The target is a bacterial acylphosphatase, a small enzyme that hydrolyses acyl phosphates. The site is a patch where a helical surface runs through a proline-containing loop into a strand.

Target sequence: MENERSGDGSKAGRGWRVEGRVQGVGFRWFVQEKATRLGLAGWVRNEADGSVRVEARGSPEAMARLEEALAVGPPSAEVRGVKEVPSRPVEEGEGFEIRHQGASR

Starting design, a 73-residue helical minibinder: SEEYYRKVRQLVKEIAVLKENGLLDDAMELLTSFLESFKKEYPNDPELIKRAEIVVKLLEEDVEEAKAKAAAQ

Modelled complex:
């Protein structure tokens, strides 16, 4: 028996905030690469407070793997924590994107 | 906790060094040793152990990729 969310498991989304020395170290490219290999849709963005925000949608197993990949990070990063935060639905479209701060650029 | 993320951070750095120096079998041994030590340190925390197992599996995949490339030369 799988521990999937109700409904279609591929539609369930999760969000995270990654804290630490995680900007300016290739973190967003690292996340995009891992999420793409896992077949996840979503996005990653730097936040003004120095954290990195990640949103992903896909299978529960792939999202658990992404969550721990966030804890790993690229070698230049120093991840102090990964907090799950309320997710927003990932809109239509495929793939995993790097978004600029504020999504306006 | 902060201690978990510190252990993961240190592991990542050590694996990166071993990979950069082509010491891929040593990298695999370090990953095995890390998980064994982690289970001994946190014997009553199965959820934390599962998280560490995922981390180790992710790093093993990276090392196995490097080994496959080296073997193809």
């Amino acid at each position: 028996m799988e521990n999937e969310r109700s409904g279609d498991g591929s539609k369930a989304g999760r969000g995270w905030r990654v804290e630490g020395r995680v900007q300016g170290v290739g973190f967003r490219w690292f996340v995009q690469e891992k999420a793409t290999r896992l077949g996840l849709a979503g996005w990653v963005r730097n936040e003004a407070d120095g954290s990195v925000r990640v949103e992903a949608r896909g299978s529960p197993e792939a999202m658990a793997r992404l969550e721990e990949a966030l804890a790993v990070g690229p070698p230049s990063a120093e991840v102090r924590g990964v907090k799950e935060v309320p997710s927003r639905p990932v809109e239509e479209g495929e793939g995993f994107e790097i978004r600029h701060q504020g999504a306006s650029r | 906790s902060e201690e978990y993320y510190r252990k993961v951070r240190q592991l990542v750095k050590e694996i990166a060094v071993l990979k950069e120096n082509g010491l891929l079998d040593d990298a695999m041994e370090l990953l095995t040793s890390f998980l064994e030590s982690f289970k001994k340190e946190y014997p009553n925390d199965p959820e934390l152990i599962k998280r560490a197992e995922i981390v180790v599996k992710l790093l093993e995949e990276d090392v196995e990729e490097a080994k496959a490339k080296a073997a193809a030369q």

The binder's first helix faces the target's loop and strand, from about Val72 to Val82, while its third faces the helical surface around Arg65 and Glu68. Every structure and outcome here is computed, and none is measured. Each mutant is built from the working design, the best so far, and compared with it.

What happens if the binder takes Y5S, R51E, E61F and E65R together?

Result: The mutant ranks far worse, and the model cannot place it reliably. Serine lacks the ring that binder Tyr5 lays against target Ala71, Arg80, Gly81 and Val82. The charge reversals remove the binder's halves of salt bridges from Arg51 to target Glu68 and from Glu65 to target Arg37. Binder Glu61 only grazes target Arg65. No single mutation can be blamed.

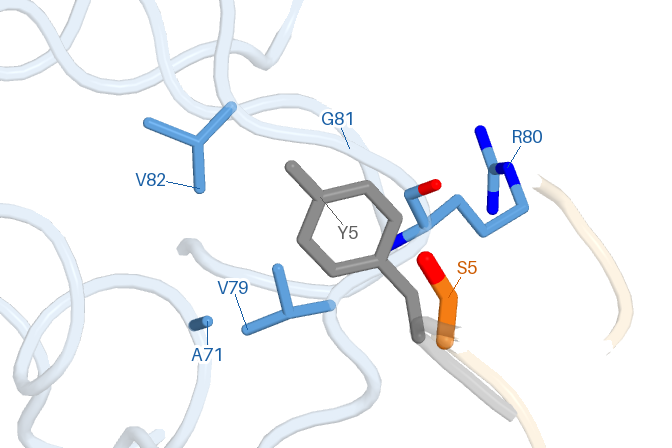
Y5S overlaid on the earlier pose near target Ala71 and Val79 to Val82, with the old side chain gray, the new one orange and target residues blue. Dashes in these pictures mark polar contacts in a single prediction; the description keeps to bonds found in a majority of the models.

And Y5R alone, in the first helix?

Result: Computed binding goes down sharply, with no dependable pose. Besides its packing, Tyr5 hydrogen-bonds to the backbone of target Val82. Arginine can donate hydrogen bonds too, but probably cannot replace a flat ring, and brings positive charge near target Arg80.

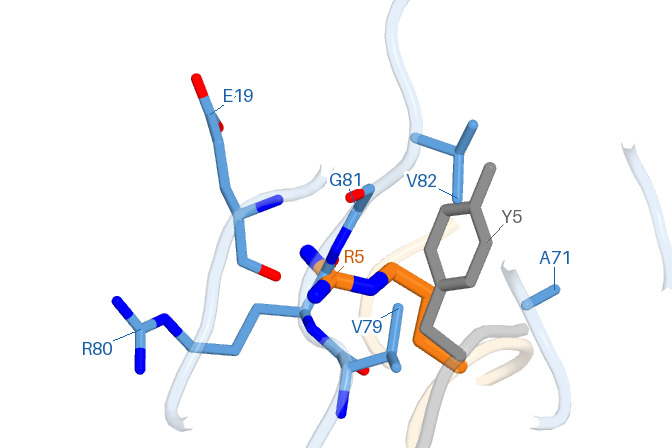
Y5R overlaid on the earlier pose, with target Glu19, Ala71 and Val79 to Val82.

What does L58V do in the third helix?

Result: It underperforms in silico, and its placement becomes uncertain. Leu58 rests against target Glu68 and Ala69. Valine is shorter and less comfortable in a helix, so it may fail to reach that surface.

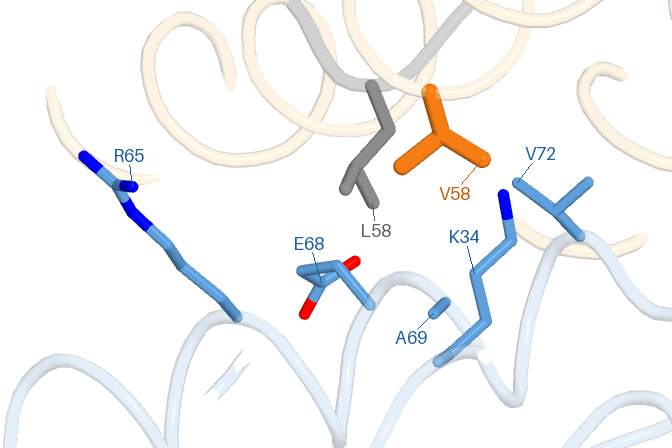
L58V with target Lys34, Arg65, Glu68, Ala69 and Val72.

How about R51Y, earlier in that helix?

Result: This mutation is predicted to weaken binding greatly, and no reliable pose emerges. Arg51 both lies against target Glu68 and pairs with its charge. Tyrosine offers bulk but cannot form the salt bridge, a likely reason for the drop.

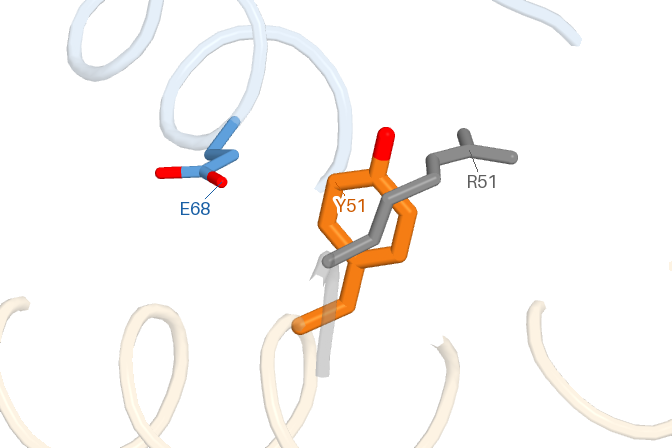
R51Y beside target Glu68.

What if Y4P, V8A, I54L and E61P arrive together?

Result: The mutant ranks far worse and has no settled position on the target. The binder gives up Tyr4, which hydrogen-bonds to target Glu68, shortens Val8, which touches target Val72, and reshapes Ile54, which meets target Arg65 and Glu68. Prolines can also disrupt helices, so the causes cannot be separated.

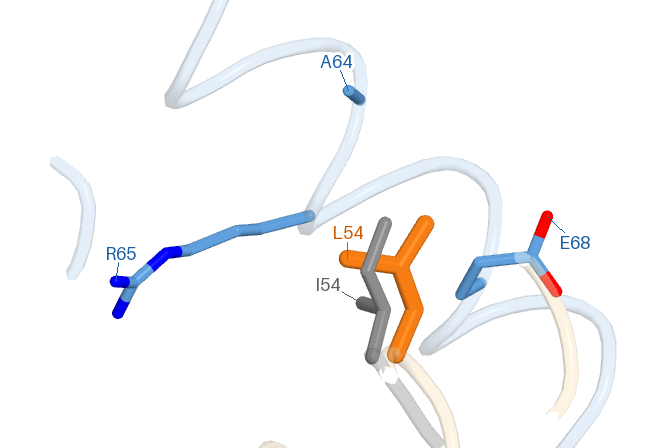
I54L overlaid on the earlier pose, with target Ala64, Arg65 and Glu68.

What about Q10S, V12K, S33A and A70L, spread over all three helices?

Result: Computed binding goes up, and all four mutations enter the working design. Binder Val12 simply touches target Val72, whereas Lys12 keeps that contact and hydrogen-bonds to the backbone of Val72, Pro74 and Ala77. Its long chain can carry an amino group to the loop's carbonyl oxygens. The other mutated positions make no lasting target contact, so V12K is the plausible contributor, though it is not tested alone.

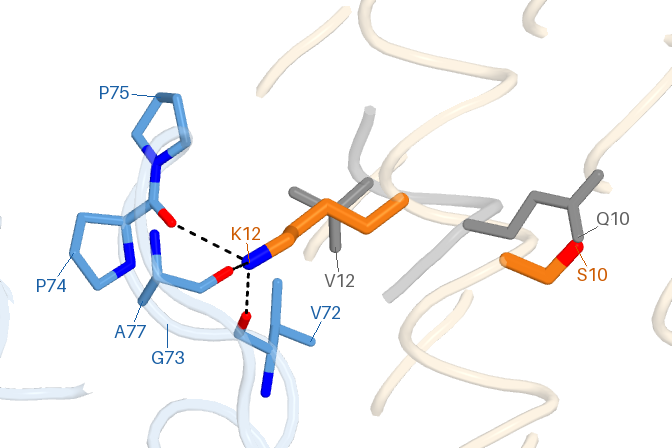
V12K and Q10S, with target Val72, Gly73, Pro74, Pro75 and Ala77.

One turn further along the first helix, what does A16I do?

Result: The mutant outperforms the working design in silico and replaces it. Ala16 has no consistent contact, but isoleucine reaches target Pro75, whose nonpolar ring suits a hydrophobic neighbor. The gain comes even though binder Glu65 loses its salt bridge to target Arg37 in this model.

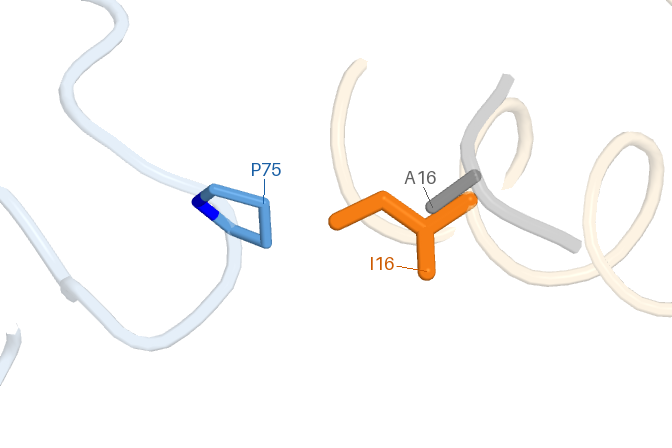
A16I beside target Pro75.

How does R9N fare in the same helix?

Result: Computed binding goes down steeply. Like Arg9, asparagine touches target Glu78 and hydrogen-bonds to the backbone of Val79, but it no longer packs against Val79. Lost length, and perhaps lost positive charge near Glu78, may matter, although the visible change is small for such a drop.

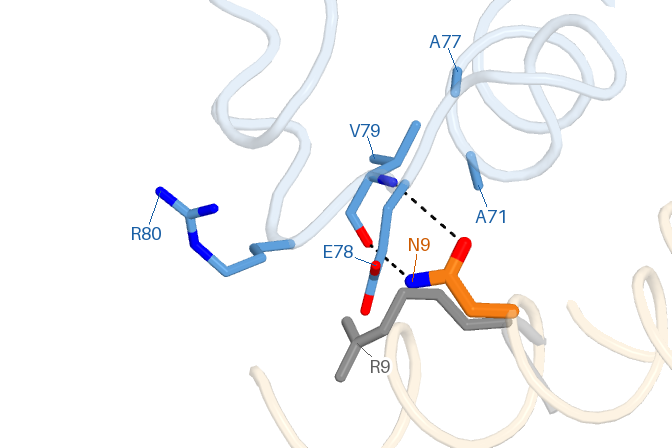
R9N with target Ala71 and Ala77 to Arg80.

What follows from combining Y4S, K12E, I54P and V55T?

Result: The mutant badly underperforms in silico, without a trustworthy pose. Glutamate cannot donate the hydrogen bonds that binder Lys12 gives the target loop, and serine probably falls short of target Glu68. Proline replaces the contacting Ile54 within a helix, and threonine adds polarity where Val55 meets target Val72. Any of these could contribute.

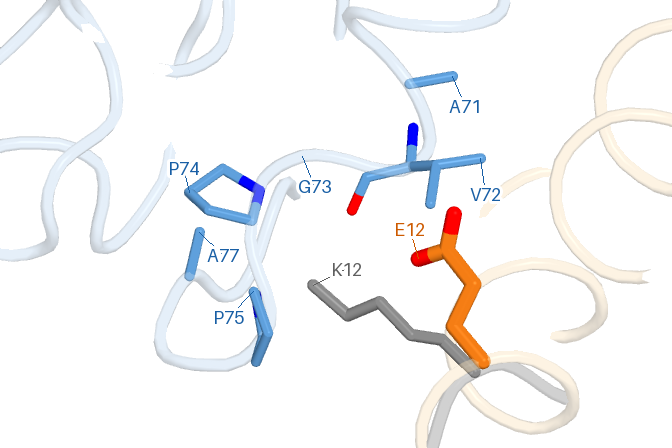
K12E overlaid on the earlier pose, with target Ala71 to Pro75 and Ala77.

What does the charge reversal E29K do in the second helix?

Result: It is predicted to strengthen binding greatly and joins the working design. Neither Glu29 nor Lys29 holds a contact with the target, so the interface does not explain this. An effect on the binder's own fold or overall charge is possible.

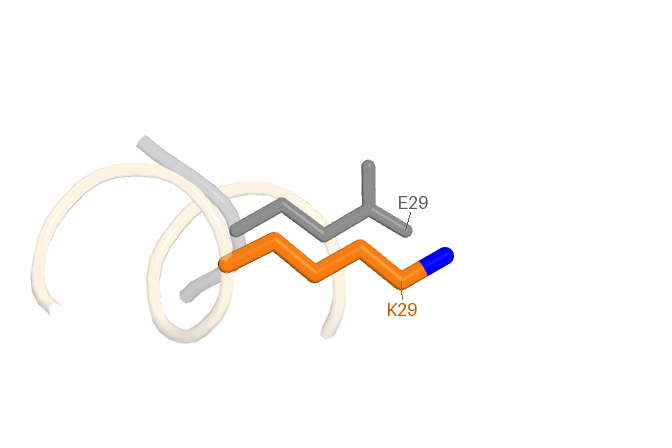
E29K, with no target residue near enough to draw.

With Lys29 in place, how does R9N fare?

Result: Again it ranks far worse. Asn9 keeps the contact with target Glu78 and the backbone hydrogen bond to Val79, but loses the packing against Val79. That hydrogen bond alone is apparently not enough.

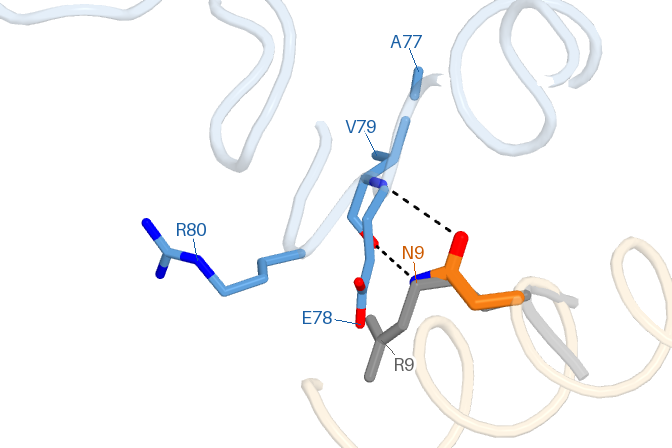
R9N with target Ala77 to Arg80.

What about R51K, one basic residue for another?

Result: Computed binding goes down by a wide margin, and the pose is uncertain. Lysine could in principle pair with target Glu68, so charge alone seems insufficient. Arginine's longer reach and broad, flat guanidinium group may be what lets it both pack and bridge.

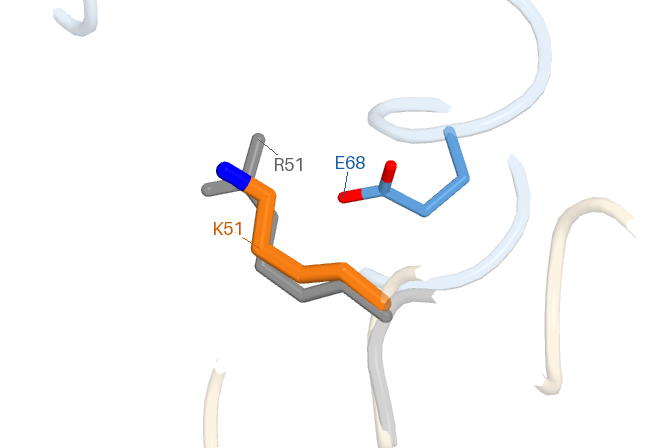
R51K overlaid on the earlier pose, beside target Glu68.

What does N44D do in a binder loop?

Result: It ranks about the same and is not kept. Neither residue engages the target consistently, which fits the lack of change.

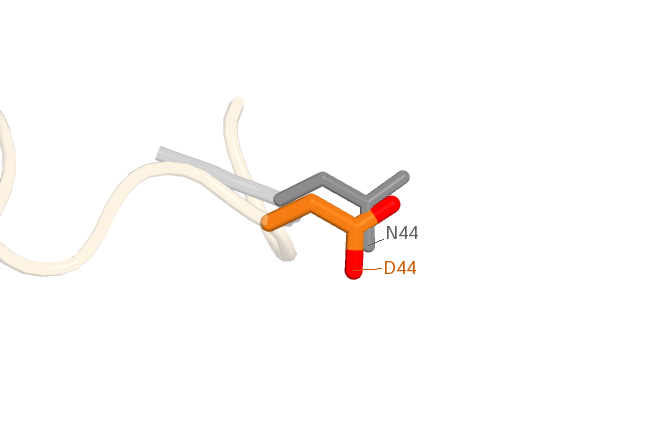
N44D, with no target residue close enough to show.

How does R51Y behave in the current working design?

Result: Once more it is predicted to weaken binding greatly. The pose shifts, and Tyr51 lies against target Ala71 instead of Glu68. Binder Tyr4 loses its hydrogen bond to Glu68, and Tyr5 trades target Ala71 and Gly81 for Val79. Binder Arg9 gains a salt bridge to target Glu78 but approaches the like-charged target Arg21. Arg51 therefore seems to help hold the whole binder in register.

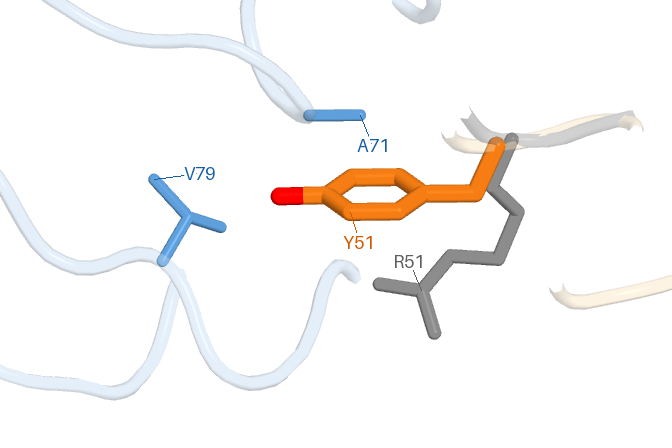
R51Y, with the old binder overlaid on the new pose, near target Ala71 and Val79.

What about K57E in the third helix?

Result: The mutant ranks better and becomes the working design. Lys57 puts a positive charge near target Arg65, whereas Glu57 forms a salt bridge with it. Turning repulsion into attraction is the likely explanation.

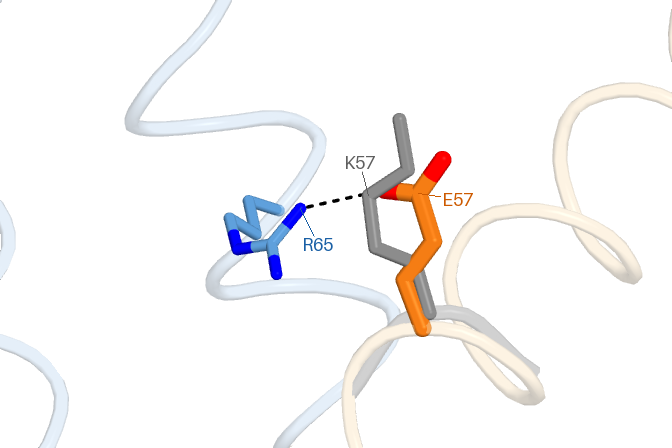
K57E beside target Arg65.

What happens with Y5T, R9N, L58V and E61W together?

Result: Computed binding goes down heavily, leaving no reliable placement. The binder loses the Tyr5 ring and shortens both Arg9 and Leu58, which by now also touches target Arg65. Tryptophan removes the salt bridge that binder Glu61 now makes with Arg65. Individual shares are unknown, though R9N and L58V each underperform alone.

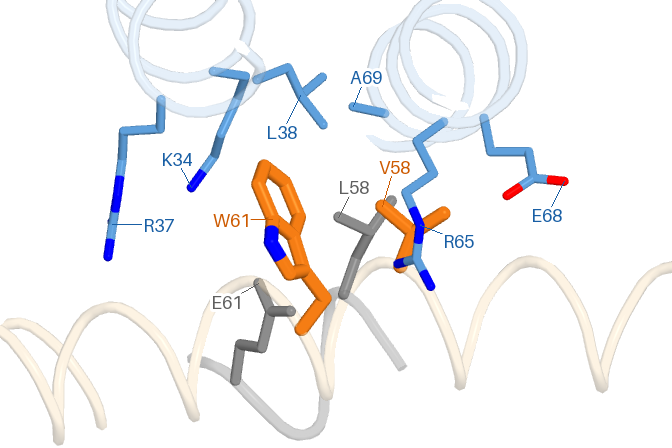
L58V and E61W with target Lys34, Arg37, Leu38, Arg65, Glu68 and Ala69.

The best design overall carries Q10S, V12K, A16I, E29K, S33A, K57E and A70L. It ranks far better than the start, and its interface is predicted with confidence.

Final design: SEEYYRKVRSLKKEIIVLKENGLLDDAMKLLTAFLESFKKEYPNDPELIKRAEIVVELLEEDVEEAKAKLAAQ

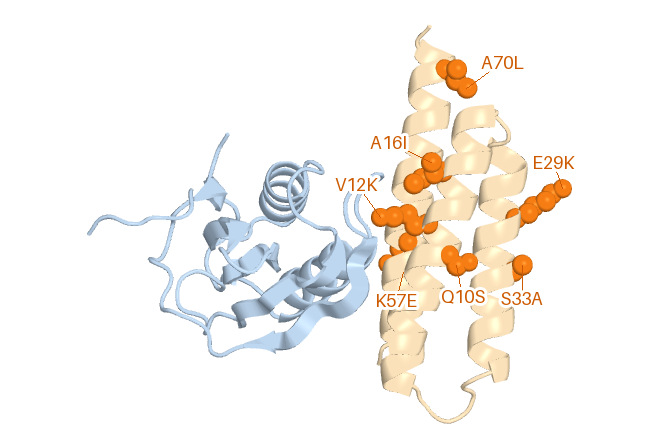
The final complex, with the target pale blue, the binder pale orange and side chains that differ from the start as orange spheres.

So what does this target want? Along its strand, the predictions favor the binder's aromatic Tyr5 against target Ala71 and Arg80 to Val82, and the long Arg9 against Glu78 and Val79. At its loop they favor hydrophobic Ile16 against Pro75 and probably a long hydrogen-bond donor such as Lys12. Binder Val8 and Val55 give target Val72 nonpolar neighbors, though neither is tested alone.

On the helical surface, the predictions favor binder Arg51 at target Glu68, accompanied by Tyr4, Ile54 and a full-length Leu58. Target Arg65 suits acidic partners, here binder Glu57 and Glu61, while binder Glu65 pairs with target Arg37 again in the final model. Away from the interface, binder Lys29 is favored for reasons the contacts do not reveal.

The predictions argue against replacing Tyr5 or Arg51, even with lysine for the latter, against shortening Arg9 or Leu58, and against positive charge beside target Arg65. Prolines within the contacting helices are best avoided on general grounds, although here they appear only alongside other mutations.